Engineer: What surface does this 64-residue minibinder cover on its target, a 2-haloalkanoic acid dehalogenase from Paenibacillus?

Target: MLIDQAKEVVTVLRKKYKTGLITNGKTNIQYGKIDQIGMRNDFDIIIVSEEAGVKKPDPSIFEMACTALDVRSEECIYIGDHPMNDIEGAFRAGMETIWMQANQPWQDGLTAKPLHTIDQLSKLKELL

Starting binder: MSFDEDTPEGRARALLAQMVIAPIPPEERGRPSEARKKRVWERLKRFGLDPEKIADRNPFLRPE

The predicted pose of the binder on its target:
């Protein structure tokens, strides 16, 4: 049910956007999670930190995604839930951000200013 | 753990909470050209990455 919502959101976004995933973790574990929800082919690029040799929030991993998508960072929006690894990392790499608010509180001292903060996947269809 | 990944809902939210998007330029609508794939391939090598390993998991990257 909610996996169908995630697939619907990505299908709608892909009509207008190139899409990619940037995930910290071990290669086989992260691809296993993606395969479990059946979305391996719903992204133009998937970058896992173990096989990339660098992890979020290092700007290099975001730059790899931009290179693979053949775009500039300032053309990108990063949707993430981790205030430091995702939002501050992507912002420092030159992207705009959307913070998907979850269990993690915002951290003091961060400089990023997300375009939006959301708590529902469906909001991406409305905002983008 | 930020999301409870024991549930399908939590796994889907976690997946989409690590996504990059960028607009598709009008001249790129449709499938990537072979010239674009080759350009991307060479740029990945200049970053010190192995494009063959990446393309195994990202088939649209692979040039003909």
């Amino acid at each position: 049910m909610l996996i169908d919502q995630a697939k619907e959101v990505v299908t709608v976004l892909r009509k207008k956007y190139k899409t990619g995933l940037i995930t910290n973790g071990k290669t086989n574990i992260q691809y296993g999670k993606i395969d479990q929800i059946g979305m391996r082919n719903d992204f133009d690029i998937i970058i896992v930190s173990e096989e990339a040799g660098v992890k979020k929030p290092d700007p290099s991993i975001f730059e790899m995604a931009c290179t693979a998508l053949d775009v500039r960072s300032e053309e990108c929006i990063y949707i993430g839930d981790h205030p430091m690894n995702d939002i501050e990392g992507a912002f420092r790499a030159g992207m705009e951000t959307i913070w998907m608010q979850a269990n993690q509180p915002w951290q003091d001292g961060l400089t990023a200013k997300p375009l939006h903060t959301i708590d529902q996947l469906s909001k991406l269809k409305e905002l983008l | 753990m930020s999301f409870d990944e024991d549930t399908p809902e939590g796994r889907a939210r976690a997946l989409l909470a690590q996504m990059v998007i960028a607009p598709i330029p009008p001249e790129e609508r449709g499938r990537p050209s072979e010239a674009r794939k080759k350009r991307v391939w060479e740029r990945l090598k200049r970053f010190g990455l192995d494009p063959e390993k990446i393309a195994d998991r990202n088939p649209f990257l692979r040039p003909e």

Analyst: It covers largely hydrophobic strands around target Gly20 and Ile79, along with neighboring helices and loops. All structures and outcomes here are computed rather than measured, so real binding may differ.

Engineer: In the binder, is glutamate 9 to lysine with isoleucine 24 to phenylalanine predicted to strengthen or weaken binding?

Analyst: Predicted to weaken it. Position 9 still touches target Leu2, but Phe24 loses a backbone hydrogen bond to target Lys16. Either the charge reversal or the bulky ring could be responsible.

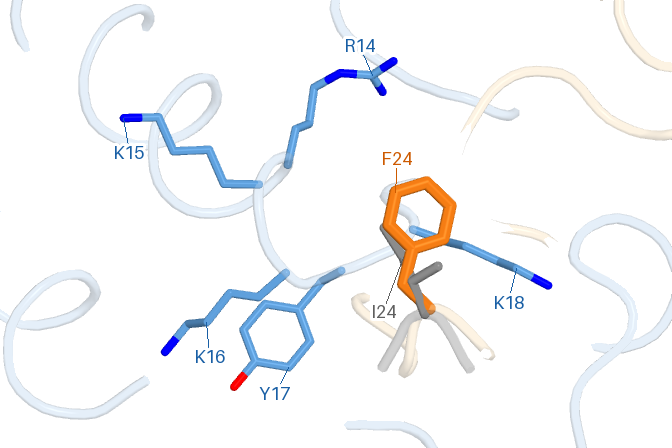
Isoleucine 24 to phenylalanine, with the old side chain gray, the new one orange and target residues, including Lys16, Tyr17 and Lys18, blue. The close-ups each come from a single predicted structure, whose polar contacts are dashed; the description keeps to bonds found in a majority of the models.

Engineer: Does arginine 13 to lysine with glutamine 18 to leucine enhance affinity over the starting design?

Analyst: No, predicted affinity is diminished. Arg13 lies against target Met100 and Leu121, and Gln18 hydrogen-bonds to target Thr23, which leucine's side chain cannot do. The mutant has no reliable placement, so its contacts are unknown.

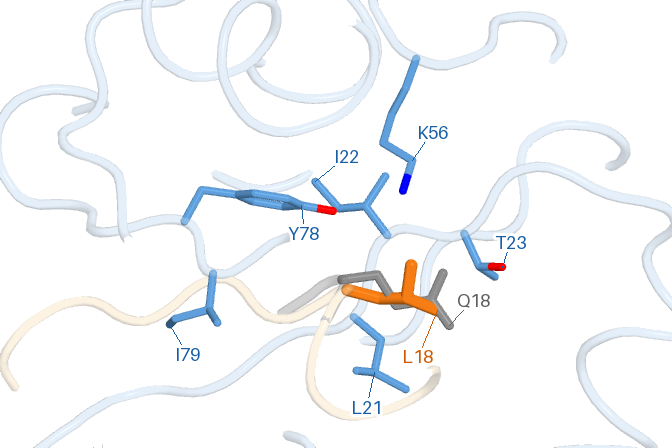
Glutamine 18 to leucine, near target Ile22, Thr23 and Ile79.

Engineer: I only have budget for improvements. Does combining arginine 11 to tyrosine, glutamine 18 to serine, isoleucine 21 to leucine and isoleucine 24 to leucine qualify?

Analyst: It qualifies; predicted binding goes up, making this the best design so far. Tyr11 trades target Gln36 for a hydrogen bond to Gln30 and packing against Lys33 and Ile34. Leu21 gains target Leu13 and leaves Leu128. Ser18 lets go of target Thr23 but, like Leu24, keeps its backbone pairing. Better hydrophobic fit may explain the gain, though no mutation is isolated.

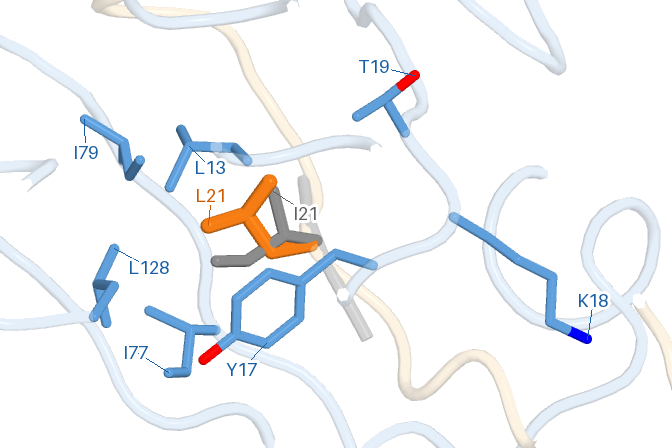
Isoleucine 21 to leucine, among target Leu13, Tyr17 and Ile79.

Engineer: On that new background, does alanine 22 to leucine strengthen or weaken binding?

Analyst: It is predicted to weaken it greatly. Ala22 pairs its backbone with target Lys18 and rests its methyl against Val71. The mutant cannot be placed with confidence; leucine probably needs more room than this site offers.

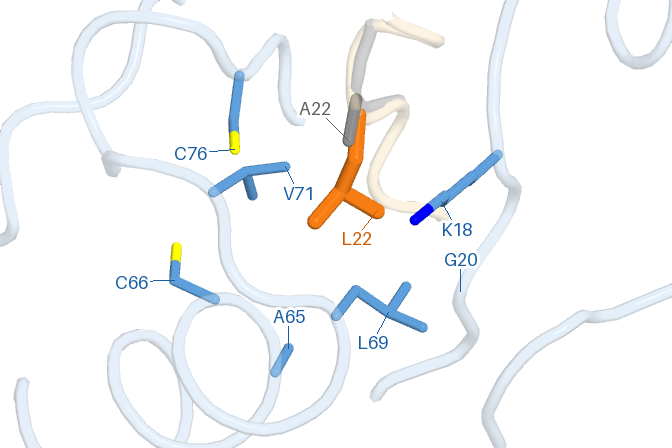
Alanine 22 to leucine, beside target Lys18, Val71 and Cys76.

Engineer: Does leucine 16 to tyrosine with leucine 24 to valine enhance affinity over the best design so far?

Analyst: No, predicted affinity is sharply diminished. Leu16 sits among target Ala6, Val9, Val10 and Leu121. Tyrosine exchanges Val9 for Met39 there, and its polar-tipped ring may suit this greasy pocket poorly. Val24 also loses the backbone bond to target Lys16.

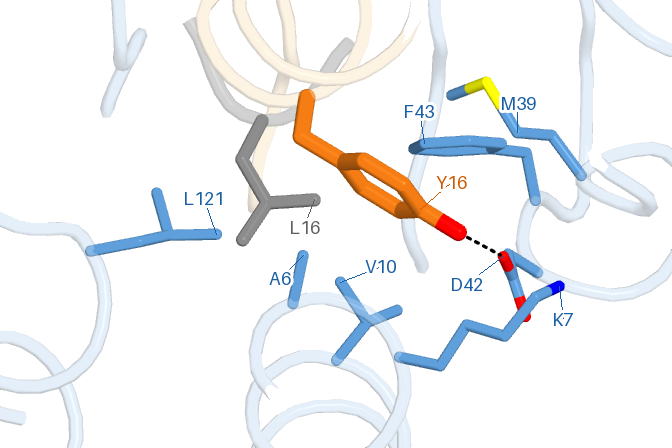
Leucine 16 to tyrosine, among target Ala6, Val10, Met39 and Leu121.

Engineer: Does arginine 39 to tyrosine qualify for my budget?

Analyst: It doesn't; predicted binding goes down. Arg39 forms a salt bridge with target Asp70, whereas tyrosine finds no lasting partner. Binder Arg43 loses its bridge to that aspartate too, suggesting that positive charge matters here.

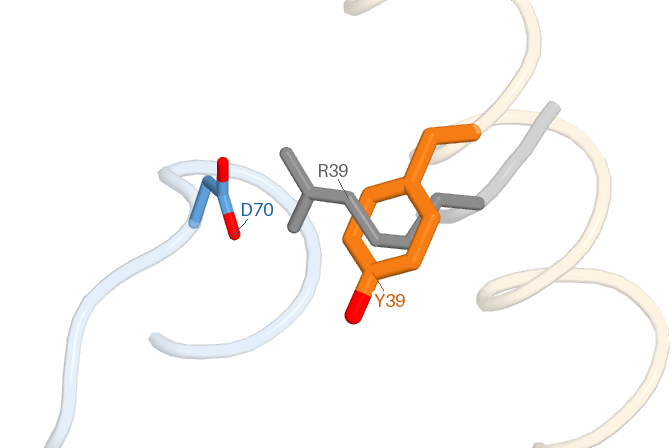
Arginine 39 to tyrosine, with target Asp70.

Engineer: Should proline 8 to arginine with lysine 53 to isoleucine strengthen or weaken binding?

Analyst: Neither; predicted binding stays about the same, and the pair is not kept. Arg8 meets target Ile3 and hydrogen-bonds to the backbone of Gln36, both of which proline only grazes. Position 53 still touches target Glu51. Losing the salt bridge between binder Asp6 and target Lys33 may offset any gain.

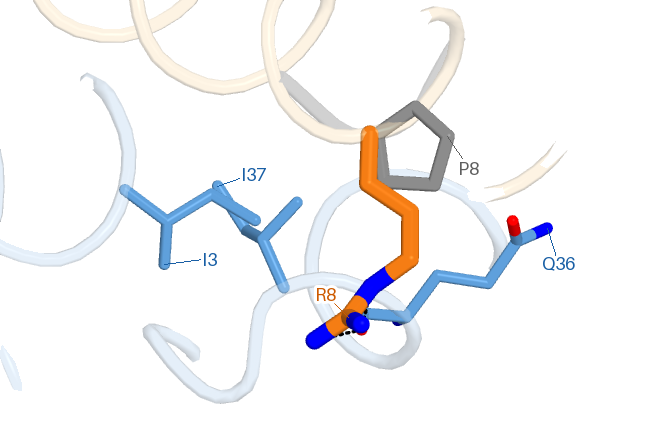
Proline 8 to arginine, near target Ile3, Gln36 and Ile37.

Engineer: Is affinity enhanced by proline 8 to phenylalanine, aspartate 50 to lysine, isoleucine 54 to methionine and asparagine 58 to glutamate together?

Analyst: No, it is predicted to fall. Phe8 settles against target Ile3, Gln36 and Ile37, while position 50 stays uninvolved. However, Met54 loses target Glu51, and Glu58 gives up asparagine's packing against target Ile45 and hydrogen bond to the Ile46 backbone. Those losses may outweigh the ring's contribution.

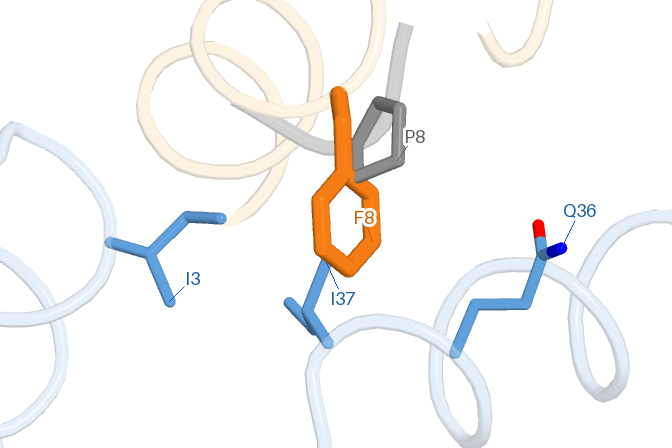
Proline 8 to phenylalanine, near target Ile3, Gln36 and Ile37.

Engineer: Does alanine 17 to tryptophan earn a place in the budget?

Analyst: It doesn't; predicted binding drops steeply. Tryptophan keeps alanine's contacts with target Gly80, Asp81 and Met100 and adds Ala102, but binder Asp6 loses its bridge to target Lys33. Such a large ring plausibly forces the binder's first helix to shift.

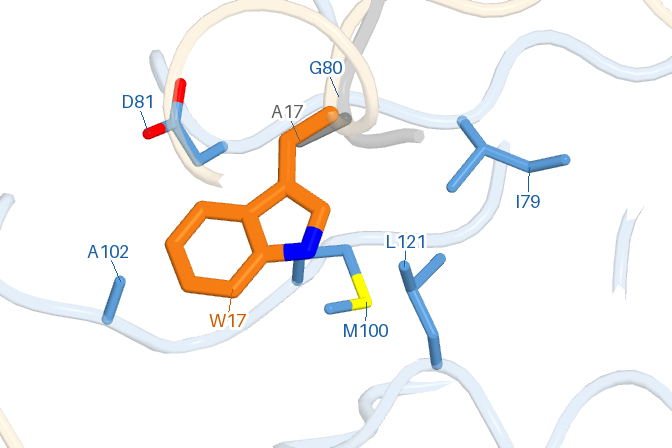
Alanine 17 to tryptophan, beside target Gly80, Asp81, Met100 and Ala102.

Engineer: Is arginine 57 to glycine predicted to strengthen or weaken binding?

Analyst: Predicted to strengthen it, and it is carried forward. Arginine touches target Thr27 and Tyr31, hydrogen-bonds to Asn28 and pairs with Glu51; glycine merely brushes target Tyr31 and Arg40. Those losses don't explain a gain. Perhaps the region settles better, since binder Leu49 now reaches target Glu63 and binder Ile54 reaches target Ala52.

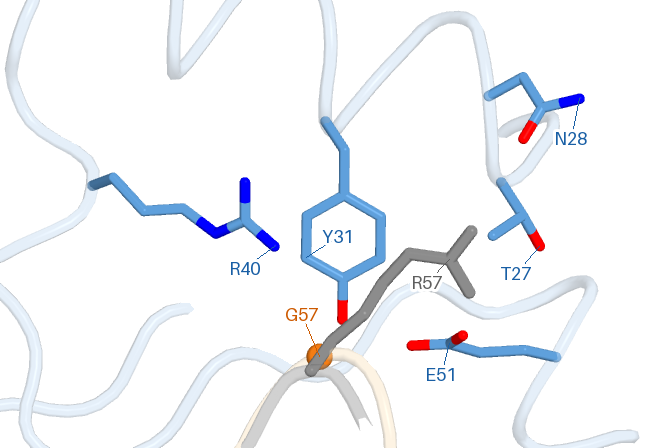
Arginine 57 to glycine, with target Thr27, Asn28, Tyr31, Arg40 and Glu51.

Engineer: Do arginine 13 to leucine, alanine 22 to glutamate, glutamate 28 to glutamine and isoleucine 54 to phenylalanine together enhance affinity over that design?

Analyst: No, predicted affinity is greatly diminished, and no dependable arrangement emerges. The mutations remove the groups linking Arg13 to the backbone of target Gln101 and Glu28 by salt bridge to target Lys18. They also enlarge position 54 beside target Met64 and put charge where Ala22 meets target Leu69 and Val71. Burying that charge is one plausible culprit.

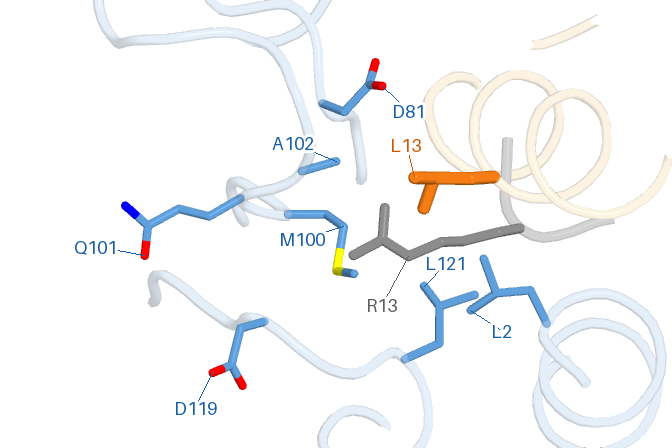
Arginine 13 to leucine, near target Met100, Gln101 and Leu121.

Engineer: Does proline 23 to histidine qualify as an improvement?

Analyst: It doesn't; computed binding goes far down. Proline rests against target Glu75, while histidine only skims that residue, Lys16 and Tyr17. Proline's ring restricts the backbone, so it may also hold the end of the binder's strand in shape.

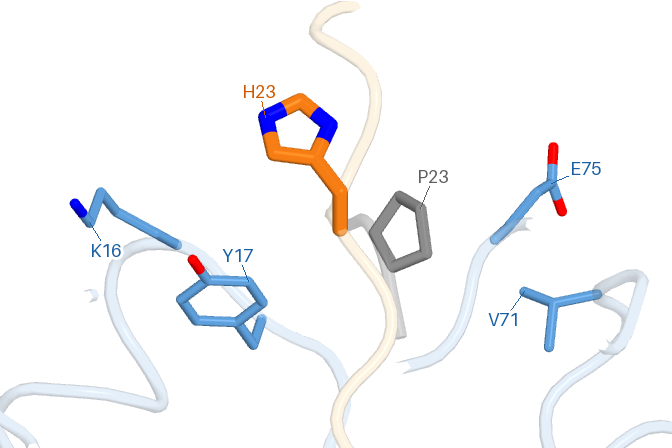
Proline 23 to histidine, near target Lys16, Tyr17 and Glu75.

Engineer: Take aspartate 6 to glutamate, alanine 12 to phenylalanine, valine 40 to glutamate and aspartate 50 to glutamate. Stronger or weaker?

Analyst: Predicted to be much weaker, with the mutant's position uncertain. Beforehand, Asp6 bridges to target Lys33, Ala12 touches target Ile3, Val40 meets target Ala68 and Asp70, and Asp50 grazes target Met64. Phe12 could cause crowding, and Glu40 could repel target Asp70, but their effects cannot be separated.

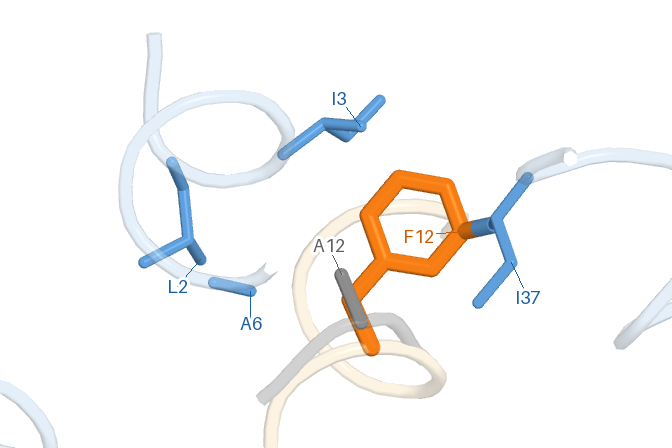
Alanine 12 to phenylalanine, among target Leu2, Ile3, Ala6 and Ile37.

Engineer: Does alanine 17 to serine show enhanced affinity over the best design so far?

Analyst: No, predicted affinity is comparable, so alanine stays. Serine touches the same target residues, Gly80, Asp81 and Met100, although binder Arg13 loses its hydrogen bond to target Gln101. An added hydroxyl seems small enough to fit.

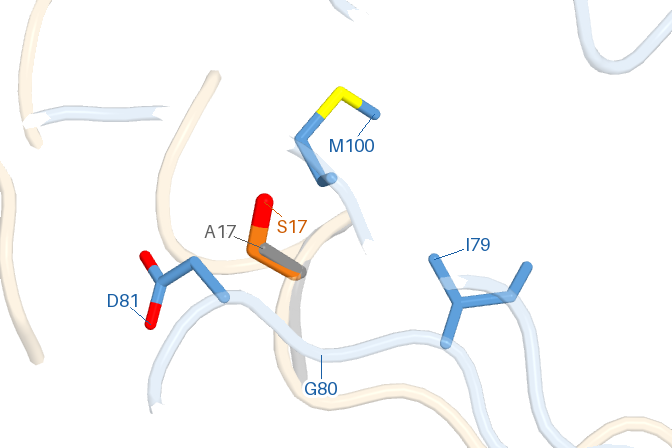
Alanine 17 to serine, beside target Gly80, Asp81 and Met100.

Engineer: Is aspartate 56 to asparagine with glutamate 64 to arginine worth my budget?

Analyst: It isn't; predicted binding goes down. Neither original residue holds the target consistently. Asn56 gains a bond from its backbone to target Arg40, while Arg64 stays free. Packing against target Glu63, Met64 and Asp70 thins elsewhere, but the mutated residues' own contacts don't explain the decline.

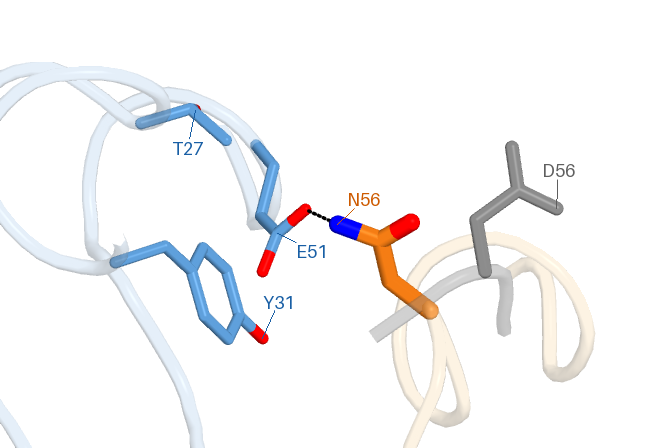
Aspartate 56 to asparagine, with target Thr27, Tyr31 and Glu51.

Engineer: Would leucine 16 to methionine, methionine 19 to phenylalanine, arginine 29 to glutamate and leucine 49 to asparagine strengthen or weaken binding?

Analyst: They are predicted to weaken it severely. Met16 keeps leucine's partners, and Phe19 packs beyond target Phe43 onto Leu13, Ile79 and Leu124. Glu29 loses a faint contact with target Lys15, and Asn49 retains only target Met64. The ring may overfill the core, as binder Leu15 loses target Phe43, though any of these mutations could contribute.

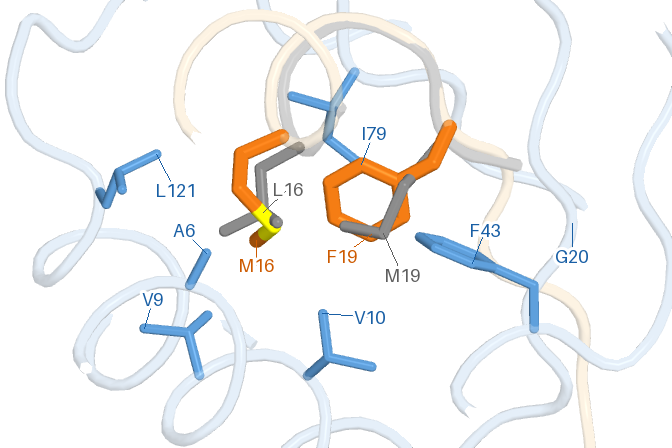
Leucine 16 to methionine and methionine 19 to phenylalanine, among target Val10, Phe43, Ile79 and Leu121.

Engineer: Does proline 8 to leucine with leucine 49 to valine enhance affinity?

Analyst: Yes, predicted affinity is enhanced, and both are kept. Leu8 lies against target Gln36 and Ile37, which proline hardly reaches. Val49 keeps target Met64 while releasing Ser60 and Glu63, and binder Arg36 gains a salt bridge to target Asp70. Both sites may fit more snugly, but neither mutation can take sole credit.

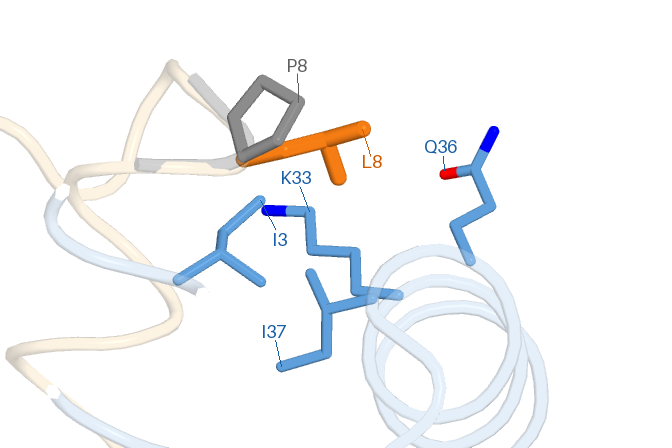
Proline 8 to leucine, near target Ile3, Gln36 and Ile37.

Engineer: Against that design, does alanine 17 to glutamine qualify?

Analyst: It doesn't; modelled binding goes down. Glutamine keeps alanine's partners and adds a hydrogen bond to target Asp81, but binder Glu9 loses its hold on target Ile3. Alongside tryptophan and serine, this suggests that small size matters more here than extra contacts.

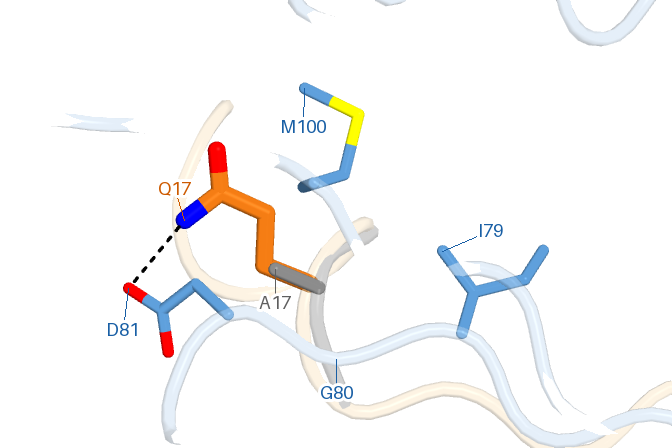
Alanine 17 to glutamine, beside target Gly80, Asp81 and Met100.

Engineer: Is proline 59 to asparagine expected to strengthen or weaken binding?

Analyst: Expected to weaken it substantially. Proline has no stable target contact, and asparagine only brushes target Asn41, so contacts don't account for it. Proline may stiffen the loop that presents binder Asn58 and Leu61.

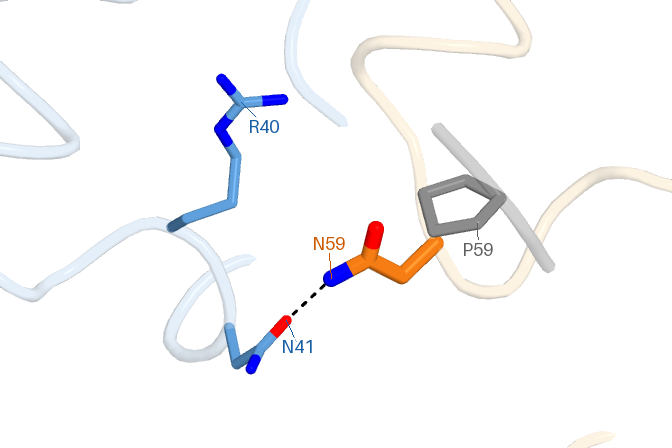
Proline 59 to asparagine, near target Arg40 and Asn41.

Engineer: Which design comes out best overall?

Analyst: The one carrying Leu8, Tyr11, Ser18, Leu21, Leu24, Val49 and Gly57. It is predicted to bind far better than the start, with a confidently modelled interface.

Its sequence: MSFDEDTLEGYARALLASMVLAPLPPEERGRPSEARKKRVWERLKRFGVDPEKIADGNPFLRPE

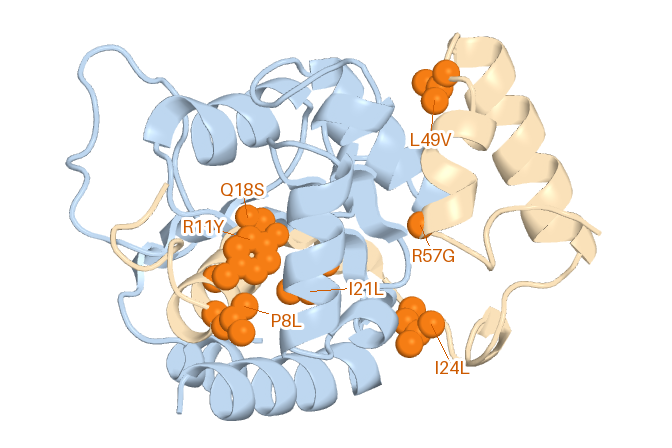
The whole final complex, with the target pale blue, the binder pale orange and side chains that differ from the start as orange spheres.

Engineer: What does this target want from a binder?

Analyst: The predictions favor a strand at binder positions 18 to 22 whose backbone pairs with target Lys18, Gly20 and Ile22 on one side and Ile77 and Ile79 on the other. Medium-sized hydrophobic residues, binder Leu15, Leu16, Met19, Val20 and Leu21, fill the core, while positions 17 and 22 do best small.

Around that core, they favor binder Leu8 and Tyr11 against the target helix spanning Gln30 to Ile37, though each arrives with other mutations. They also favor binder arginines 36, 39 and 43 around target Asp70, glycine over arginine at 57, and prolines at 23 and 59. They argue against putting bulky rings or charge into the core, removing positive charge beside target Asp70, and assuming that more contacts mean a better design.